# Mutating a helical minibinder against a DUF2007 protein

The target was a DUF2007 domain-containing protein from Gammaproteobacteria, possibly a single domain of it.

Target sequence: MTALVCLFRHPNVLLVCHVRNVIDSAGIAVELRNMTLAGAAGELPMDQCEPQVWVARADHERARGLLREALEGPADVPADWVCPGCGERLDGAFDTCWQCATPRPPAAASP

Starting binder, 79 residues: SKADIKMLKMELAHQKISLKLMRKLLHFLQKQLAKAKKSSPKKAKRIEKFIKHVKKDRKELMRPVNRHIAKLERRIANQ

Here is the predicted structure of the unmutated complex.
Amino acid sequence: MTALVCLFRHPNVLLVCHVRNVIDSAGIAVELRNMTLAGAAGELPMDQCEPQVWVARADHERARGLLREALEGPADVPADWVCPGCGERLDGAFDTCWQCATPRPPAAASP
Amino acid sequence: SKADIKMLKMELAHQKISLKLMRKLLHFLQKQLAKAKKSSPKKAKRIEKFIKHVKKDRKELMRPVNRHIAKLERRIANQ
Repeated sequence: MTALVCLFRHPNVLLVCHVRNVIDSAGIAVELRNMTLAGAAGELPMDQCEPQVWVARADHERARGLLREALEGPADVPADWVCPGCGERLDGAFDTCWQCATPRPPAAASP
Repeated sequence: SKADIKMLKMELAHQKISLKLMRKLLHFLQKQLAKAKKSSPKKAKRIEKFIKHVKKDRKELMRPVNRHIAKLERRIANQ
């Protein structure tokens, strides 16, 4: 654990958190750096204070492979749907009706 | 106003990125779970717990996203 290397760095905290979650799910220890907004501390150069994911050198190659698998997979965009409980039209990105909380129905099977 | 609509669109775009990343994470985790169930019950249990946390966090993010969409649609319809 004494030798850490930077696996991933990006200005978008959400993407860095996503990467951390991918690596953490495999049981690899992760150290996050620069995750907090440093504006309260005065001045910080943005490019040197980007959110970062660090891993032990021994885990780096395995972590990089997991990250590649997680980030390069195709993005599935489910079709838009209509809530069966209240009739509200919903974007495919939503699993639950925002009006009545009815969950998305499962895909119909062929007869 | 134009400035209000632009601000709402930007905020919605950022929240949609977060939801998209959570959906990608769930897809990745579900694939890892299928593999783990065939080889390691301990890994499978850890992944199932992780999936639960991600689903809970995603659900809690959806409420403000839904409100922003409704606001934007109403403002566009009034244009």

The site included two helical stretches of the target, around L14–A26 and L66–L71, and nearby loops. Binder helix 1 initially set L21, L25 and F28 against the helices, while K24 hydrogen-bonded to the target backbone and R23 reached the loops. On helix 2, F50 lay against target N21 and D24.

Each step was compared with the parent, the best design up to then. All structures and outcomes came from a prediction model, so real binding may differ.

## Step 1: R23E+Q32L

R23E+Q32L lowered predicted affinity. Binder R23 had rested on target A93 and formed a salt bridge with D95, whereas Q32 had no consistent partner. The variant could not be placed reliably, but glutamate facing an aspartate would probably turn attraction into repulsion.

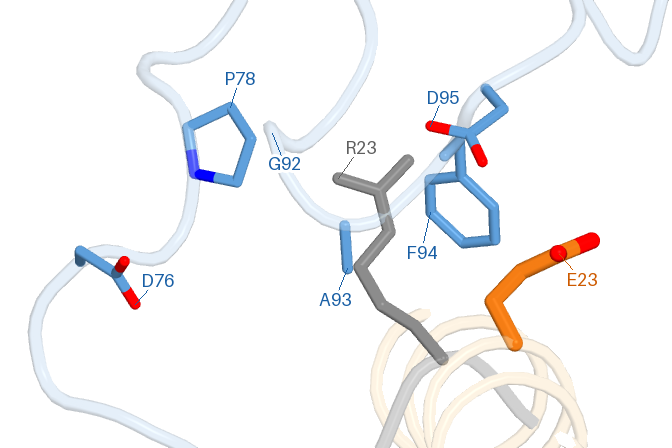
R23E near target A93 and D95, with the old side chain gray, the new one orange and target residues blue. Throughout, dashed lines are the polar contacts of just the one model drawn; the description keeps to bonds found in a majority of the models.

## Step 2: R23K+F28L+L29M+R46S

R23K+F28L+L29M+R46S scored below the parent, and its pose was uncertain. Lysine kept the charge at binder position 23 but offered fewer hydrogen-bond donors. Leucine may have underfilled the space F28 occupied among target V22, L66, E69 and A70. Binder L29 and R46 had only grazed the target.

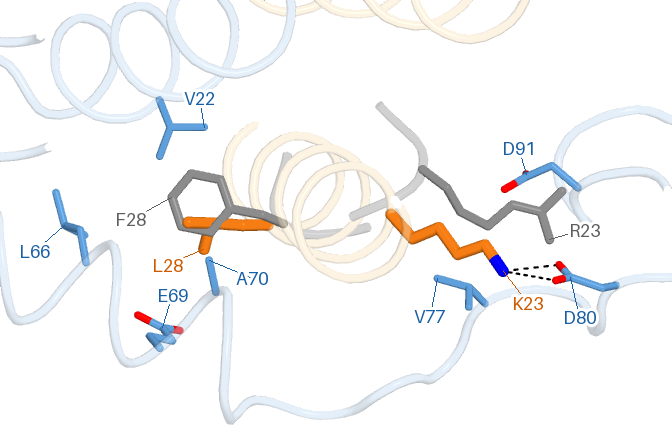
R23K and F28L, with target residues including V22, A70, V77 and D91.

## Step 3: K20Y+F28L+R46K+I69T

With K20Y+F28L+R46K+I69T, predicted affinity fell. The model found no dependable arrangement. Binder K20 and R46 had been marginal contacts and I69 had no regular partner, so losing the F28 ring was the likeliest cause, though it was not isolated.

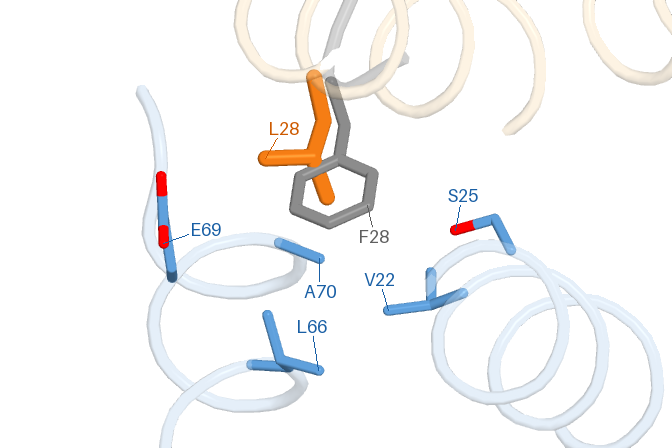
F28L beside target V22, L66, E69 and A70, with the variant overlaid on the parent's pose.

## Step 4: L25E+Q32D+R46L+V65Q

L25E+Q32D+R46L+V65Q was predicted to destabilize the complex. Of the binder residues changed, only L25 had made substantial contact, against target H18 and V22. No trustworthy pose emerged, but burying a carboxylate there would be expected to cost hydration as well as nonpolar packing.

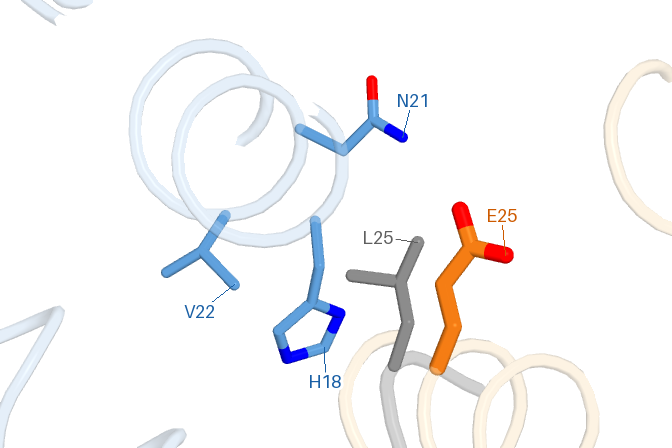
L25E near target H18, N21 and V22, with the variant overlaid on the parent's pose.

## Step 5: K16L+F28N

By the model, K16L+F28N was less likely to bind. Its placement was unresolved. Binder K16 had lacked a lasting contact, so the loss more plausibly came from position 28, where a small polar amide would cover target V22 and A70 poorly.

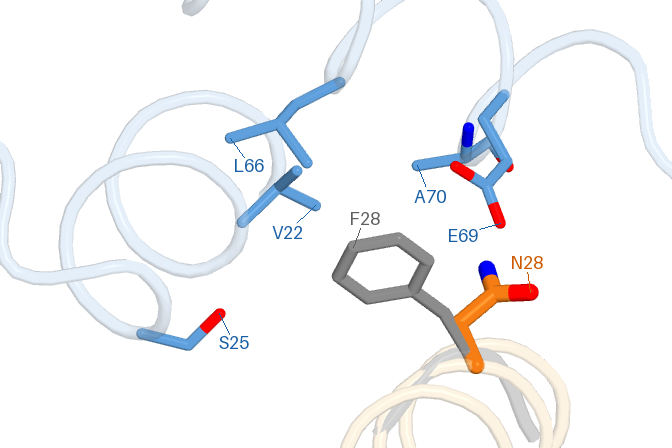
F28N facing target V22, L66, E69 and A70, with the variant overlaid on the parent's pose.

## Step 6: L25A+N66D

Predicted affinity decreased with L25A+N66D, and the docking was unreliable. Alanine probably left a gap between the binder and target H18 and V22. Binder N66 had no settled contact, although extra negative charge may also have been unwelcome near an acidic target.

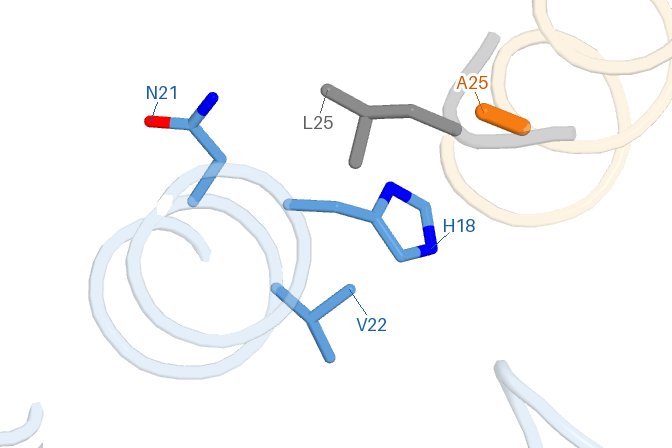
L25A near target H18, N21 and V22, with the variant overlaid on the parent's pose.

## Step 7: K20R+K43R

K20R+K43R raised predicted affinity sharply and became the parent. Binder K20 had merely brushed target A75, but R20 lay against V77 and formed a salt bridge with D91. Where binder K43 had no steady partner, R43 hydrogen-bonded to the backbone of target S25.

Elsewhere, binder K16 met target D91, binder L19 met target F94, and binder R46 paired with target D24. Arginine's longer reach and broad guanidinium group may have anchored both ends of the site, though neither mutation was tested alone.

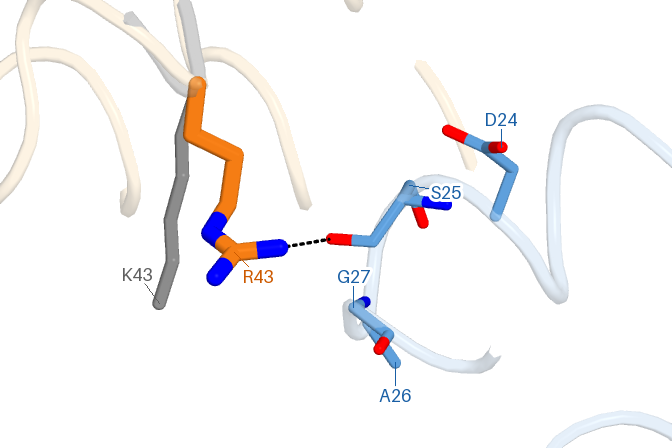
K43R beside target D24, S25, A26 and G27, with the parent overlaid on the variant's pose.

## Step 8: L25Y+R58H

L25Y+R58H scored far below the new parent and could not be positioned with confidence. Binder L25 had nestled among target H18, V19, V22 and L71, a space perhaps too tight for tyrosine. Binder R58 had formed a salt bridge with target D95, which a shorter, mostly neutral histidine was unlikely to keep.

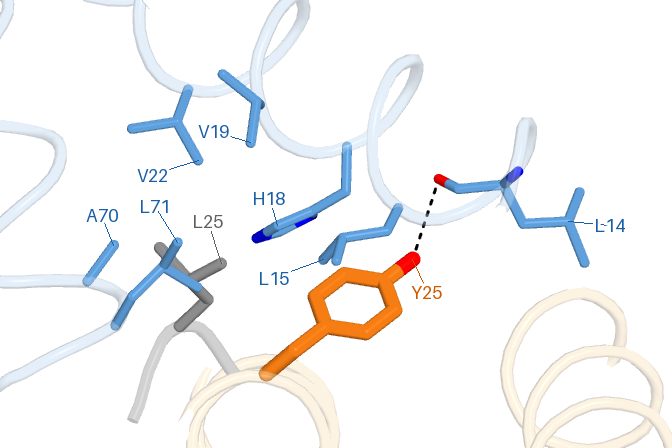
L25Y among target residues including H18, V19, V22 and L71.

## Step 9: R43Y+L61Y

R43Y+L61Y caused a large fall in predicted affinity. It removed the arginine that bonded to the target S25 backbone and put a bulky ring where binder L61 had touched target L14. Either could have mattered, and the uncertain pose could not distinguish them.

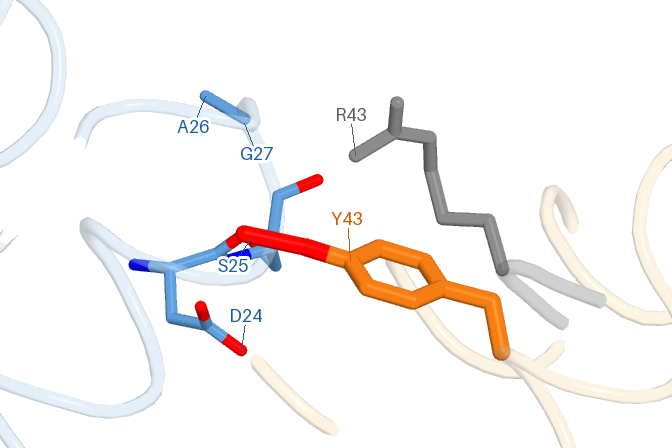
R43Y next to target D24, S25, A26 and G27.

## Step 10: L29M+N66S

L29M+N66S was much less likely to bind, according to the model. In the parent, binder L29 rested on target N21 and V22, and binder N66 on target F94 and W98. Serine may have been too short to reach those rings, or methionine a poorer fit, but no reliable pose was available to check.

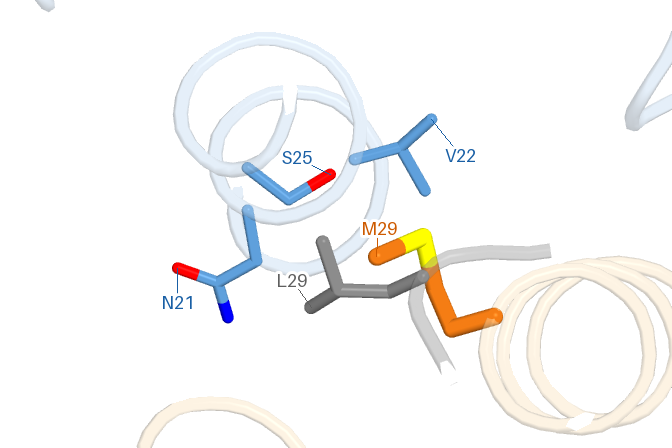
L29M near target N21, V22 and S25.

## Step 11: F50N+V54D+L61M+E73Q

F50N+V54D+L61M+E73Q was predicted to stabilize the complex greatly and was carried forward. Binder F50 had simply leaned on target N21 and D24, whereas N50 hydrogen-bonded to the N21 backbone and to D24 and S25. Binder D54 kept valine's contact with target H18 and added a hydrogen bond to N21.

Binder M61 still touched target L14, binder Q73 newly skimmed target W98, and binder F28 lost target L66. Matching a polar target face with polar side chains probably explained the gain, although the four mutations were not separated.

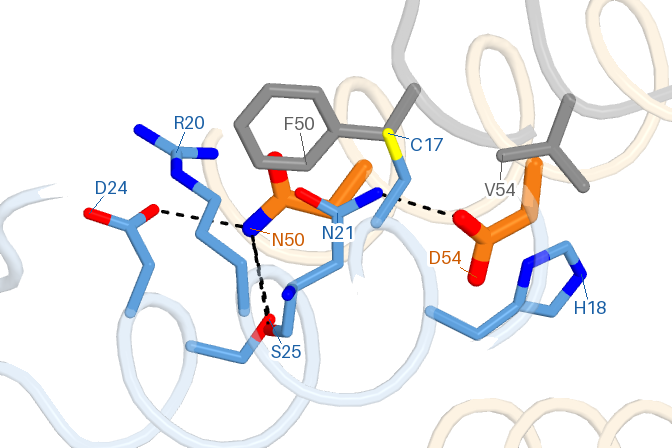
F50N and V54D facing target residues including H18, N21, D24 and S25.

## Step 12: F28I+I47V

Predicted affinity dropped with F28I+I47V. Binder I28 still met target V22, E69 and A70, and binder V47 still met target S25. Farther away, binder R23 lost target A93, while binder Q32 and D57 gained contacts. The smaller side chains may have packed less fully, but the contacts gave no clear explanation.

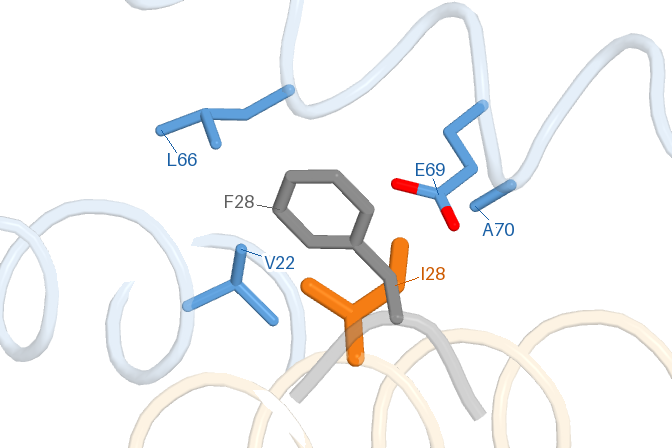
F28I against target V22, L66, E69 and A70.

## Step 13: L19I+M22H+R46M+R74D

L19I+M22H+R46M+R74D decreased predicted affinity steeply. Binder M22 had covered target L14, L15 and H18, but histidine hydrogen-bonded to H18 and abandoned both leucines. Binder I19 kept target A93 and lost F94. Binder M46 lay on target D24 and S25 without arginine's hydrogen bond to the D24 backbone, and binder D74 lost a faint contact with target Q99. The new polar bonding apparently could not repay the lost packing.

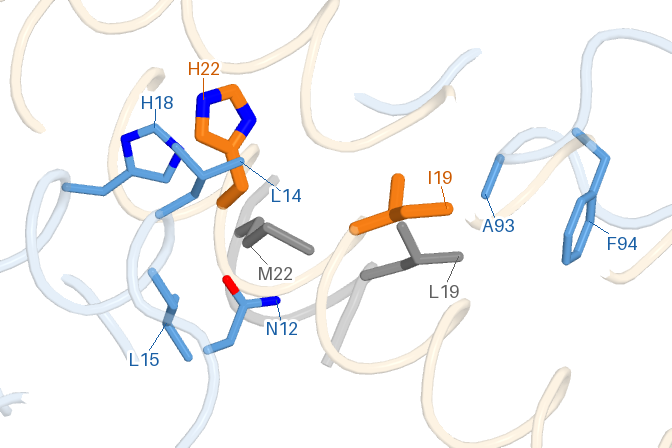
M22H and L19I near target residues including L14, L15, H18, A93 and F94.

## Step 14: Q15D+P64I

Q15D+P64I left predicted affinity essentially unchanged, and the parent was kept. Binder position 15 stayed clear of the target, and I64 only brushed target L14. Binder L19 lost target F94 and binder R23 lost target A93, alongside gains elsewhere, suggesting that those losses alone did not explain steps 12 and 13.

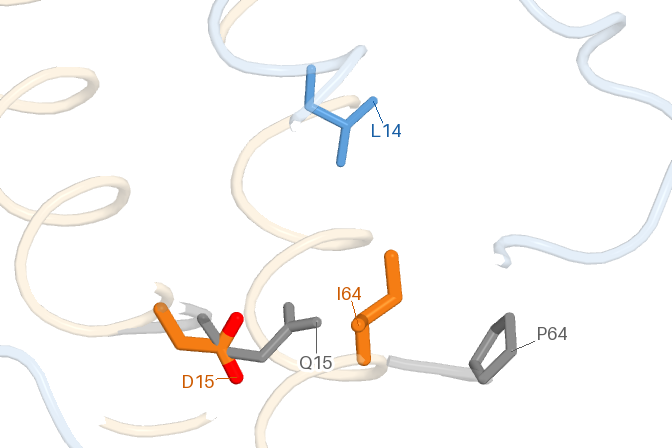
P64I and Q15D with target L14, the parent overlaid on the variant's pose.

## Step 15: F28V+I69V+A70S+R74E

F28V+I69V+A70S+R74E scored below the parent. Binder V28 kept target V22 and A70 but lost E69, and binder V69 kept target W98 but lost F94. Binder positions 70 and 74 shed marginal contacts. Shrinking two nonpolar side chains probably outweighed gains such as a hydrogen bond from binder Q73 to target Q99.

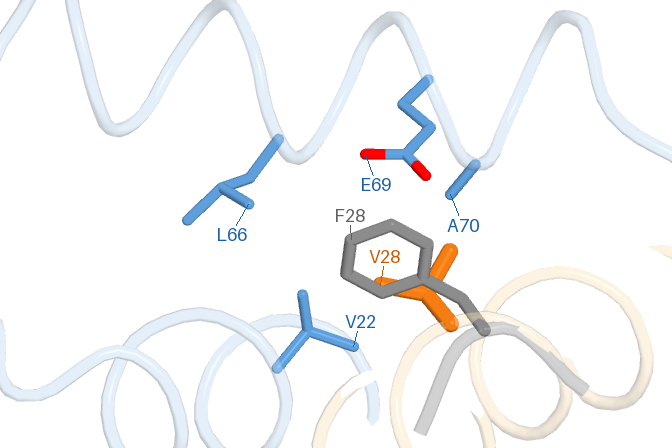
F28V beside target V22, L66, E69 and A70.

## Step 16: K24F+H27Y

K24F+H27Y was predicted to destabilize the complex. Binder K24 had touched target L71 and A75 and hydrogen-bonded to the L71 backbone. Phenylalanine, unable to donate that bond, lay along target E72, G73 and P74 instead. Binder Y27 kept target P74 but lost D76, so this loop seemed to prefer the original polar pair.

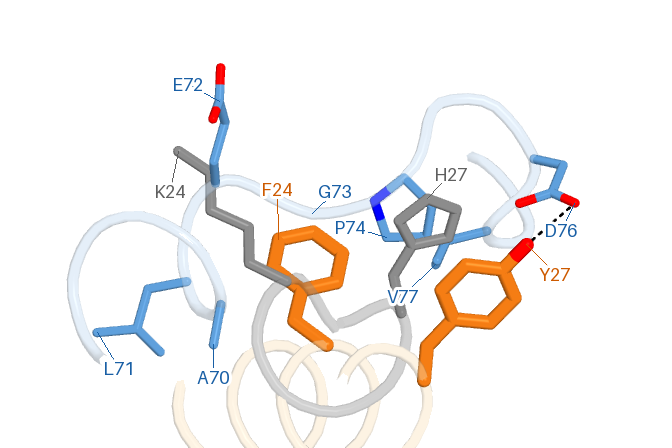
K24F and H27Y along target residues including L71, E72, G73, P74 and D76.

## Final design

The best design came from step 11 and carried K20R+K43R+F50N+V54D+L61M+E73Q. It scored far above the start, with a confidently predicted interface.

Final sequence: SKADIKMLKMELAHQKISLRLMRKLLHFLQKQLAKAKKSSPKRAKRIEKNIKHDKKDRKEMMRPVNRHIAKLQRRIANQ

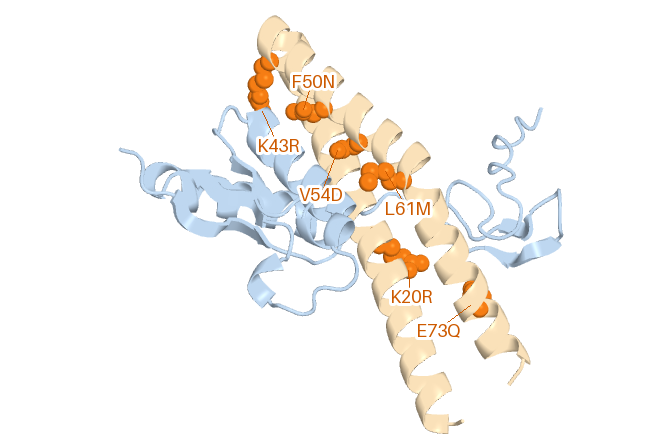
The final complex, with the target pale blue, the binder pale orange and side chains that differ from the start as orange spheres.

## What the target wants

The predictions favored a nonpolar core on binder helix 1: methionine at 22 against target L14 and L15, leucine at 25 against target H18, V19, V22 and L71, and phenylalanine at 28 against target V22 and A70. On helix 2, binder M61, M62 and I69 extended the packing over target L14, F94 and W98, and binder N66 bonded to target T96.

Around that core, the model favored binder arginines at 20 for target D91, at 23 and 58 for target D95, and at 43 and 46 for the backbone of target S25 and D24. It also favored binder K24 for the target L71 backbone, and small polar residues, N50 and D54, facing target N21.

Changes to avoid, by these predictions, were shrinking binder F28, making position 25 tiny, charged or bulky, putting a polar ring at 22, and removing the positive side chains that reached the target's aspartates and backbone. Every variant carried several mutations, so these preferences remained inferences.